Student: The target is a quercetin dioxygenase-like cupin family protein from Pseudomonadota.

Target sequence: MNLALGREARTGLALVVAVAAAALLWQPWSRPWVQLAESPAGATASARPATEVKRLSCEPLADMPGKVVTTLQVDFPPNGYSPAHRHPGAVTAIVLSGQVRSQMQGLPAQTYSAGQTWFEPSRELHLFAENPSASEPARLLAVIVSDEHCGPLVIPEPAADHRH

Starting binder sequence: SYEEEFLDLARRAKHPRFRRLLYKIADAIASGRIAERGVYDELVREFSDLADDITDEDDSQAFYRAYYLLHNAFAAAQRRRRRQ

Here is the predicted structure of the unmutated complex.
């Protein structure tokens, strides 16, 4: 009774221990370890996450020859950051979800929530845009009216570092 | 590494001038010259001059990403210089 059940119980217990150990290796805490060791360690240790930009449309304006209107979707991961830049045309930014903190040169920084907008005059300096949330993503649309081409509509600017 | 990121982008780039710029940035990183403000400012200017020529969708996506990486590479190199 006890010896036969003992071997089957030991075999069953060993399988349970092995499964539990495998489950522990697949737990979320092992993911942070792998991410720290692989993804951000060397390249982005002190940098904030990049924004992601997707062009949704680019349409010529027939009654304004030589102009297009472009709609970009901009995704900010938690703590996402967009460095200083200009645009080659006027921009209306429309927050779709989450919050985006934004500062145009010469104005105070402001935080915009879903449904709110801001305007960027053509070629004015956008000092930064950021997601102030450490946990929630943010998304906005950038609607840009510019001269013809549907290529990238960002003019990189050297980092404005007046606080160093 | 930032150098590897720019090499990966350069290998995928379709526009010849964009590809050349991405390799130039990778070289500036590898040589440590990216920490020099004058080098960084020149690279940013080259990016700005190139934007009007980029028409391919994949190159446009890479362009946005490359700008973010250039800023981060400069910032990281600046922090390293200040600690030394």

All structures and outcomes here come from computed predictions, not from measurements of binding.

What does p.Ile54Val/p.Asn72Leu do to the binder?

Tutor: Binder Ile54, in a loop, rests on target Pro152, while Asn72 in helix 4 grazes target Ala47 and Arg48. The pair is predicted to destabilize the complex greatly. No reliable pose emerges, and neither substitution can be blamed alone. The starting design stays.

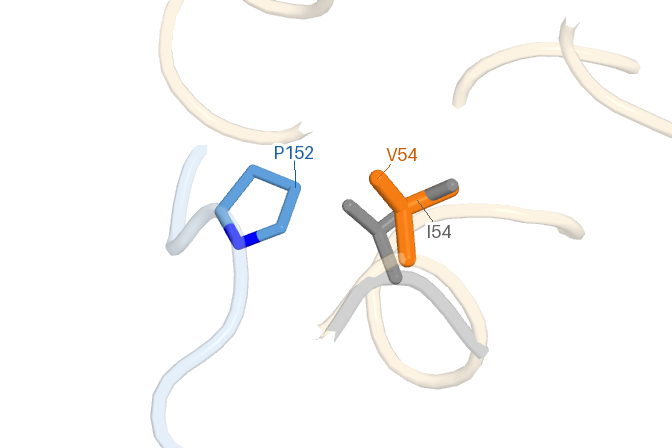
Substitution p.Ile54Val, overlaid on the earlier pose near target Pro152, with the old side chain gray, the new one orange and target residues blue. Dashes in these pictures mark polar contacts in a single prediction; only those that persist from model to model count as bonds in the text.

Student: What about p.Ser48Leu/p.His71Leu?

Tutor: Ser48 in helix 3 hydrogen-bonds to the backbone of target Pro156, and His71 in helix 4 lies against target Pro83. The predicted effect is strongly negative, leaving the pose uncertain. Leucine's side chain cannot make serine's hydrogen bond, which may contribute, but the two changes are not separated.

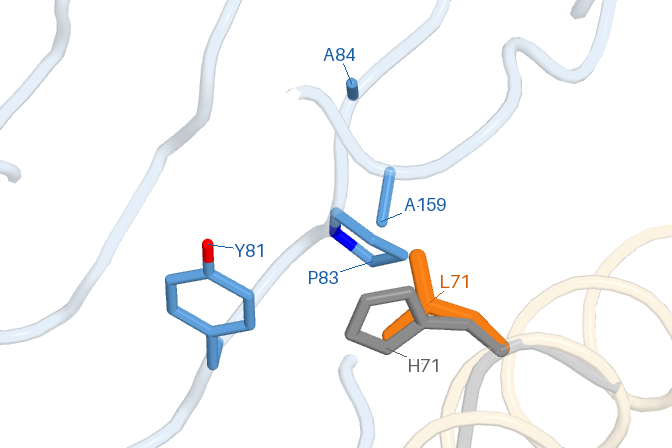
Substitution p.His71Leu on the earlier pose, with target Tyr81, Pro83, Ala84 and Ala159.

Student: And p.Arg79Glu?

Tutor: Arg79 in helix 4 hydrogen-bonds to target Ser46. This mutant is predicted to stabilize the complex and becomes the best design so far. Glu79 only brushes that serine, but the pose moves: binder Tyr67 gains target Val154, and binder Tyr68 gains target Thr51 and a hydrogen bond to Ser82. Binder Tyr40 loses target Pro158 and Ala159, and Tyr67 its bond to target Glu157. The benefit may lie in this repositioning.

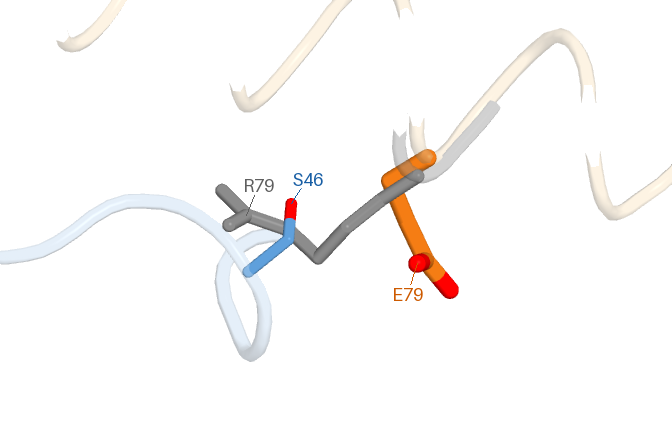
Substitution p.Arg79Glu beside target Ser46, with the old binder overlaid on the new pose.

Student: With Glu79 kept, how does p.Ser60Glu fare?

Tutor: Ser60 in helix 4 sits against target Gly151. The predicted effect is negative, so serine stays. Glu60 forms a salt bridge with target Arg55, but binder Val44 loses target Glu157 and binder Ser48 loses its bond to target Pro156. Those losses may outweigh the new charge pair.

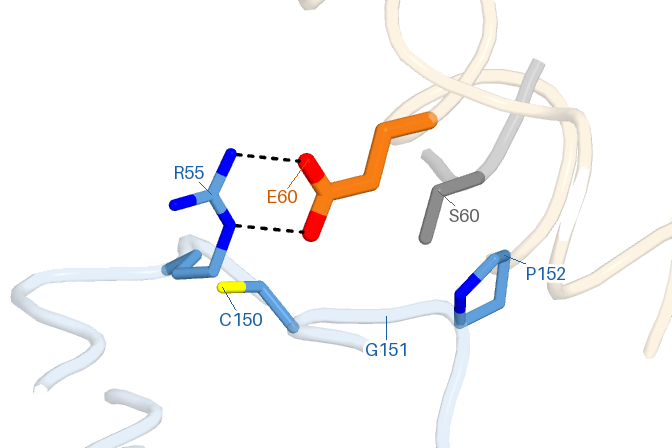
Substitution p.Ser60Glu with target Arg55, Cys150, Gly151 and Pro152.

Student: What happens with p.Phe63Val?

Tutor: Phe63 in helix 4 presses on target Pro152 and Val154. Valine is predicted to destabilize the complex. There is no dependable pose, but the shorter side chain probably cannot cover this nonpolar patch as the ring does.

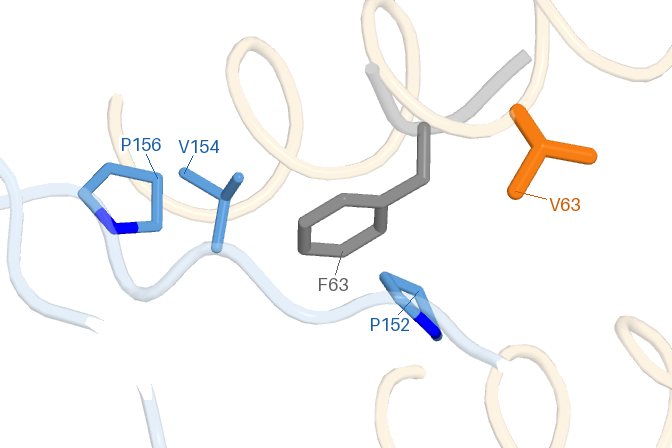
Substitution p.Phe63Val with target Pro152, Val154 and Pro156.

Student: How about p.Arg65Val?

Tutor: Arg65 in helix 4 has only glancing contact with target Ala50. The predicted effect is negative, and the binder's placement becomes uncertain. The contacts don't explain this, though valine's low preference for helices could matter.

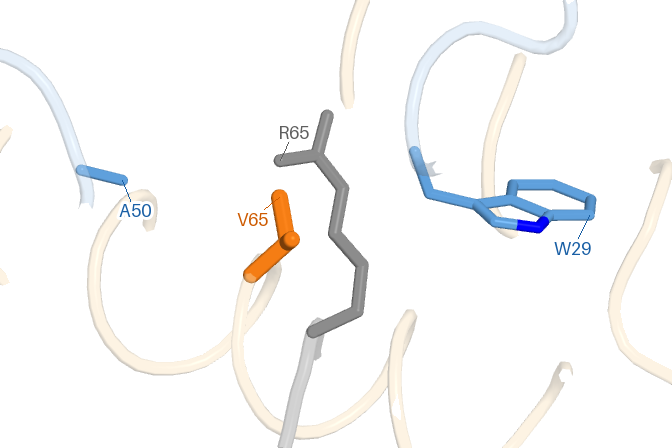
Substitution p.Arg65Val with target Trp29 and Ala50.

Student: What does p.Tyr67Trp do?

Tutor: Tyr67 in helix 4 contacts target Pro83, His85, Val154 and Pro156, and hydrogen-bonds to the backbone of target Pro83 and Ala84. Tryptophan is predicted to stabilize the complex greatly and is carried forward. It keeps the packing partners without those hydrogen bonds, suggesting that broader nonpolar coverage is worth more here than the hydroxyl.

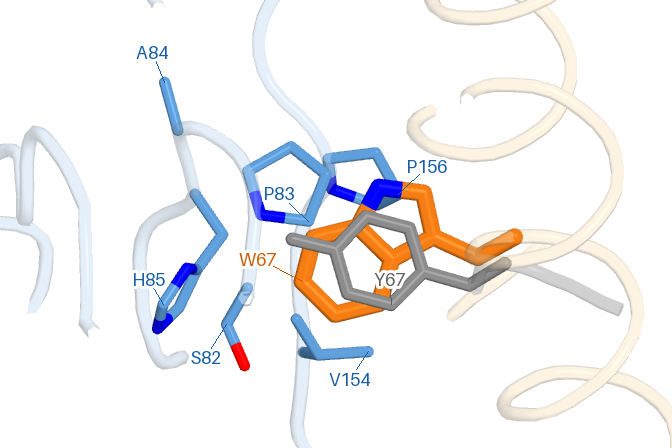
Substitution p.Tyr67Trp among target Pro83, Ala84, His85, Val154 and Pro156.

Student: And p.Ala51Val on that design?

Tutor: Ala51 in helix 3 scarcely reaches target Pro152 and Val154. The predicted effect is positive, and valine is kept. It settles against target Pro152, and its backbone hydrogen-bonds to target His149. The extra nonpolar bulk plausibly fills a gap, although binder Thr55 loses target His149 and binder Phe63 loses target Val154.

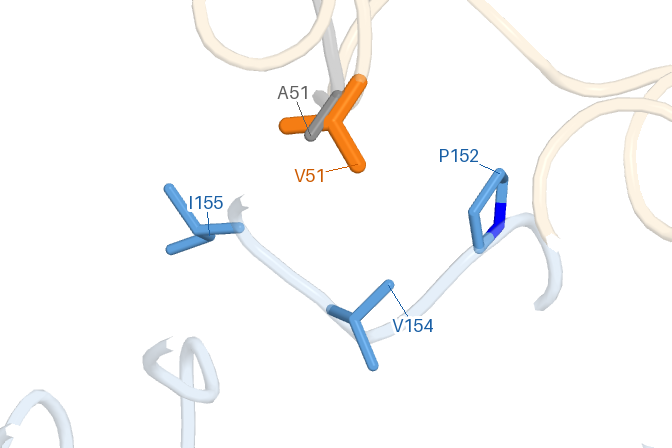
Substitution p.Ala51Val with target Pro152, Val154 and Ile155.

Student: What about p.Arg82Trp?

Tutor: Arg82, near the end of helix 4, has no consistent target contact in this design. The predicted effect is neutral, so arginine stays. Tryptophan finds no lasting partner either, which probably explains why so little changes.

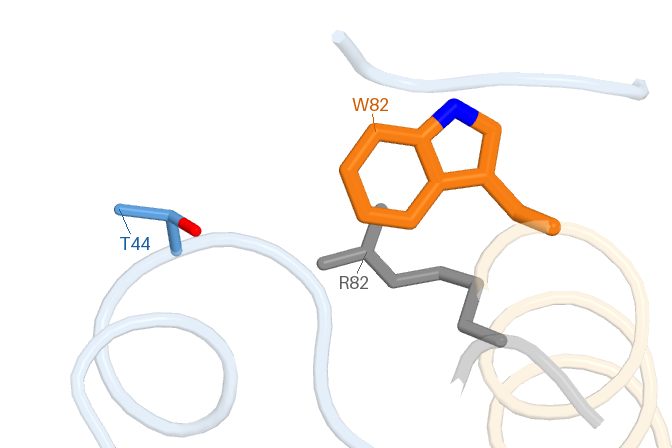
Substitution p.Arg82Trp with target Thr44.

Student: How does p.Asp52Thr/p.Tyr64Val compare?

Tutor: Asp52 in helix 3 skims target His149. Tyr64 in helix 4 lies across target Val53, Pro152 and Val154 and hydrogen-bonds to the backbone of target Leu153. This mutant has a large negative predicted effect. Thr52 makes no regular contact, and Val64 hardly reaches target Pro152 and Val154. Binder Val51 gains target Ile155 but loses its bond to His149. Removing the well-connected tyrosine is the likelier cause, though neither change is tested alone.

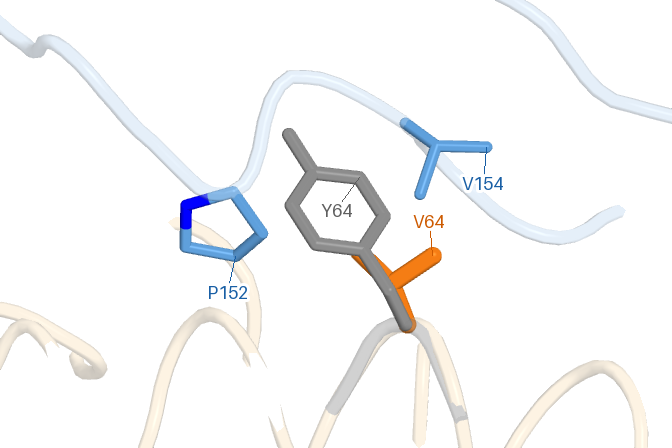
Substitution p.Tyr64Val near target Pro152 and Val154, with the old binder overlaid on the new pose.

Student: And p.Trp67Ile/p.Tyr68Met?

Tutor: Trp67 touches target Pro83, His85, Val154 and Pro156. Its neighbor Tyr68 touches target Thr51, Val53, Ser82 and Pro83, hydrogen-bonding to the serine. Together the substitutions are predicted to stabilize the complex, and both are kept. Ile67 retains target Val154 and Pro156, while Met68 meets target Ala50, Ser82 and Pro83. Binder Tyr64 gains target Leu72, and binder Phe63 loses target Pro156. Two slimmer nonpolar side chains may fit together more easily than two aromatics, but the credit belongs to the pair.

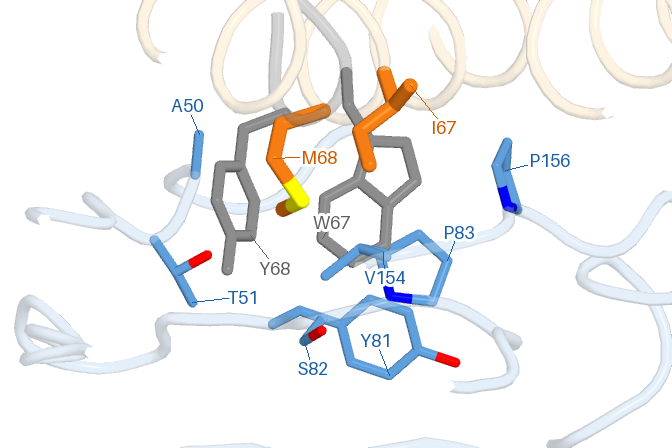
Substitutions p.Trp67Ile/p.Tyr68Met with target Ala50, Ser82, Pro83, Val154 and Pro156.

Student: What does p.Ser60Glu do in this background?

Tutor: Ser60 now rests on target Gly151 and Pro152. The substitution is predicted to destabilize the complex and is dropped. Glu60 keeps both contacts and pairs with target Arg55, but the binder shifts. Its Met68 gains target Tyr81 and its Ala76 backbone bonds to target Ser46, while Tyr64 loses target Leu72 and Ile67 loses target Val154. The salt bridge again seems to carry a cost elsewhere.

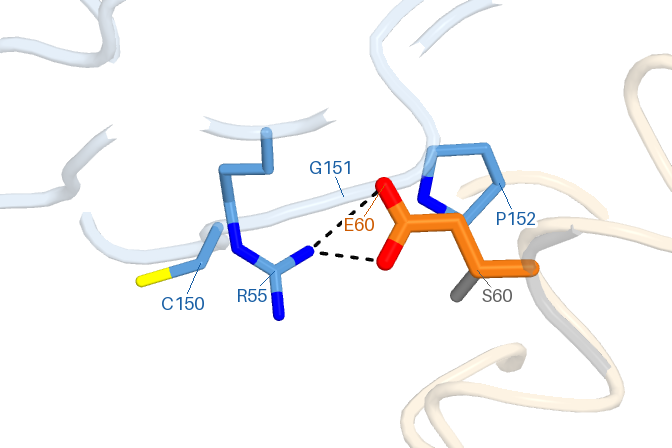
Substitution p.Ser60Glu near target Arg55, Gly151 and Pro152, with the old binder overlaid on the new pose.

Student: How about p.Val44Leu?

Tutor: Val44 in helix 3 nestles against target Pro156, Glu157 and Pro158. With leucine, the predicted effect is negative. Leu44 touches only the two prolines. Binder Phe63 regains target Val154, but Ile67 loses it, and binder Phe47 and Ser48 lose their contacts with target Pro156. The longer side chain may push its neighbors away from the target.

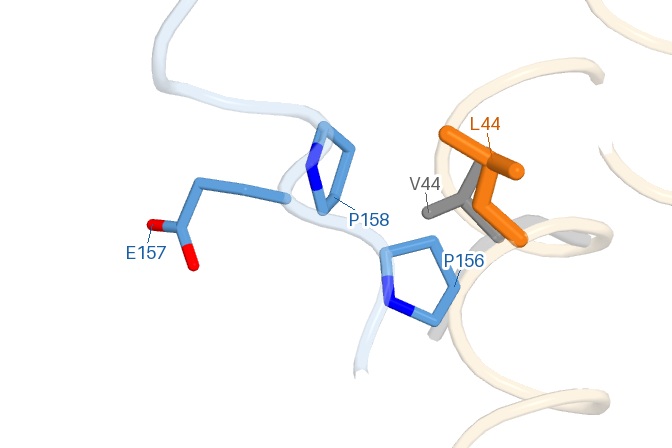
Substitution p.Val44Leu with target Pro156, Glu157 and Pro158.

Student: What happens with p.Arg37Tyr/p.Ser60Glu?

Tutor: Arg37 in helix 3 forms a salt bridge with target Asp161, and Ser60 still touches target Gly151 and Pro152. The predicted effect is positive, making this the best design so far. Tyr37 lies on target Ala159, and Glu60 adds its bridge to target Arg55. Binder Asp41 gains packing on target Ala159 and hydrogen bonds to the backbone there and at Ala160, while Tyr64 loses target Leu72. Since Glu60 alone is unfavorable in the same background, Tyr37 appears to make the difference, perhaps by letting Asp41 approach. Whether it needs Glu60 is unknown.

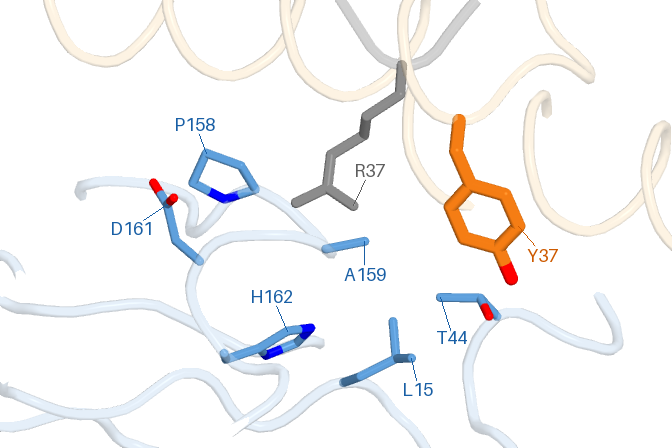
Substitution p.Arg37Tyr with target Pro158, Ala159, Asp161 and His162.

Student: With both kept, what does p.Ile67Trp do?

Tutor: Ile67 sits on target Val154 and Pro156. Tryptophan is predicted to destabilize the complex, so isoleucine remains. Trp67 adds target Pro83 and His85, and binder Met68 gains target Thr51, but Asp41 loses its packing on target Ala159. Tryptophan outranks tyrosine beside Tyr68 yet trails isoleucine beside Met68, so the preferred size may depend on the surroundings. The contacts alone don't settle it.

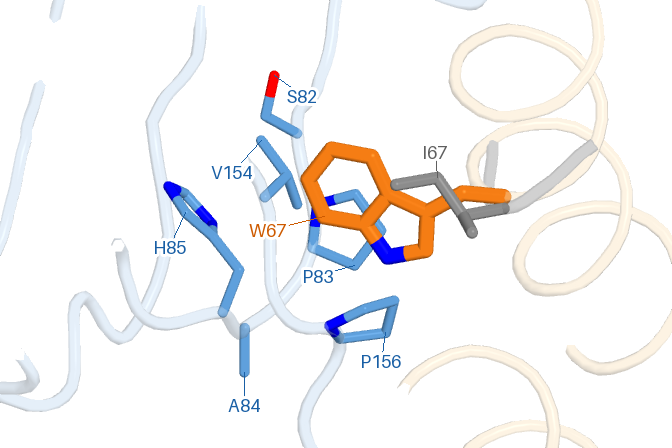
Substitution p.Ile67Trp with target Pro83, His85, Val154 and Pro156.

Student: And p.Ala75Val?

Tutor: Ala75 in helix 4 lies against target Ser46. Here the predicted effect is negative. Valine keeps that contact, and binder Val51 gains target Ile155, so the contacts offer no clear explanation. A branched side chain may suit this helical site less well.

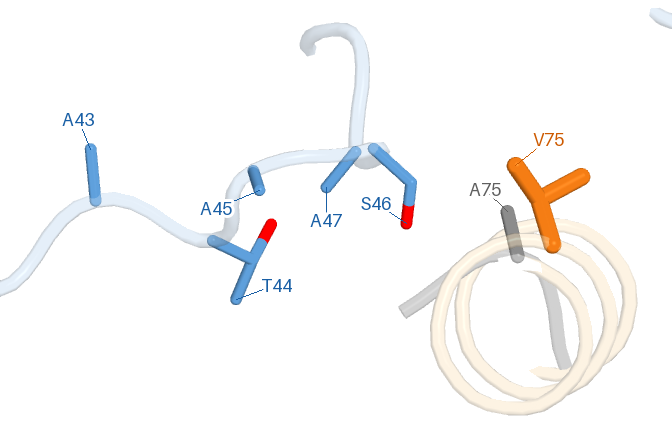
Substitution p.Ala75Val beside target Ala43 through Ala47.

Student: What about p.Glu57Arg?

Tutor: Glu57 in helix 4 forms a salt bridge with target Arg55. Reversing the charge is predicted to destabilize the complex. Arg57 still touches that arginine, but puts two positive charges close together, probably replacing attraction with repulsion.

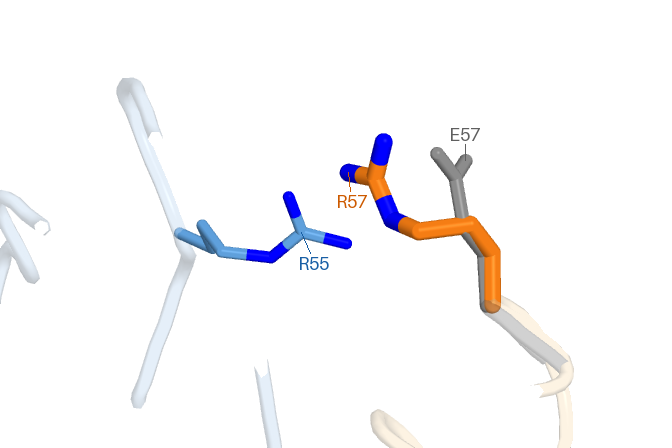
Substitution p.Glu57Arg with target Arg55.

Student: Which design ranks highest overall?

Tutor: The one carrying p.Arg37Tyr/p.Ala51Val/p.Ser60Glu/p.Tyr67Ile/p.Tyr68Met/p.Arg79Glu. Relative to the start, this set is predicted to stabilize the complex greatly, and the interface is modelled with confidence.

Its sequence is: SYEEEFLDLARRAKHPRFRRLLYKIADAIASGRIAEYGVYDELVREFSDLVDDITDEDDEQAFYRAIMLLHNAFAAAQERRRRQ

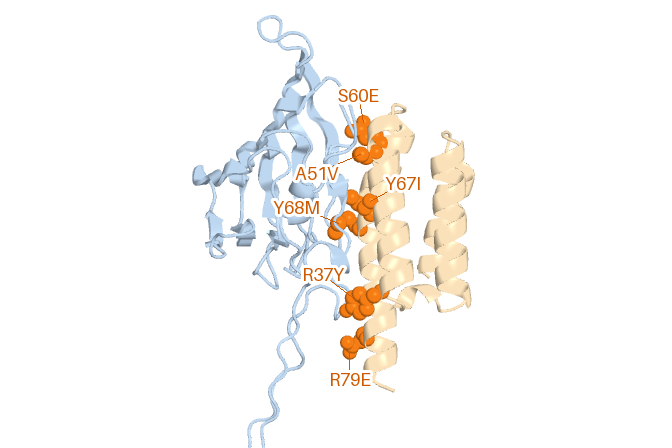
The whole final complex, with the target pale blue, the binder pale orange and side chains that differ from the start as orange spheres.

Student: So what does this target want from a binder?

Tutor: The predictions favor two helices covering the target's proline-rich stretch from Pro152 to Ala159 with well-fitted nonpolar side chains. On the binder, that means compact Val44 and Val51, aromatic Phe47, Phe63 and Tyr64, and Ile67 paired with Met68, which reaches target Ser82 and Pro83. Binder Asp41, Ser48, Gln61 and Tyr64 supply hydrogen bonds to the target's backbone. Target Arg55 favors an acidic partner at binder position 57, whereas Glu60 appears in an improved design only alongside Tyr37. At the edge, binder position 75 favors alanine over valine, and 79 glutamate over arginine.

The predictions argue against shrinking the ring at binder position 63, and probably at 64, lengthening Val44, replacing Ser48 and His71 together with leucines, or facing target Arg55 with a positive charge. An added contact is not enough by itself: the modelled benefit depends on how the rest of the interface fits around it.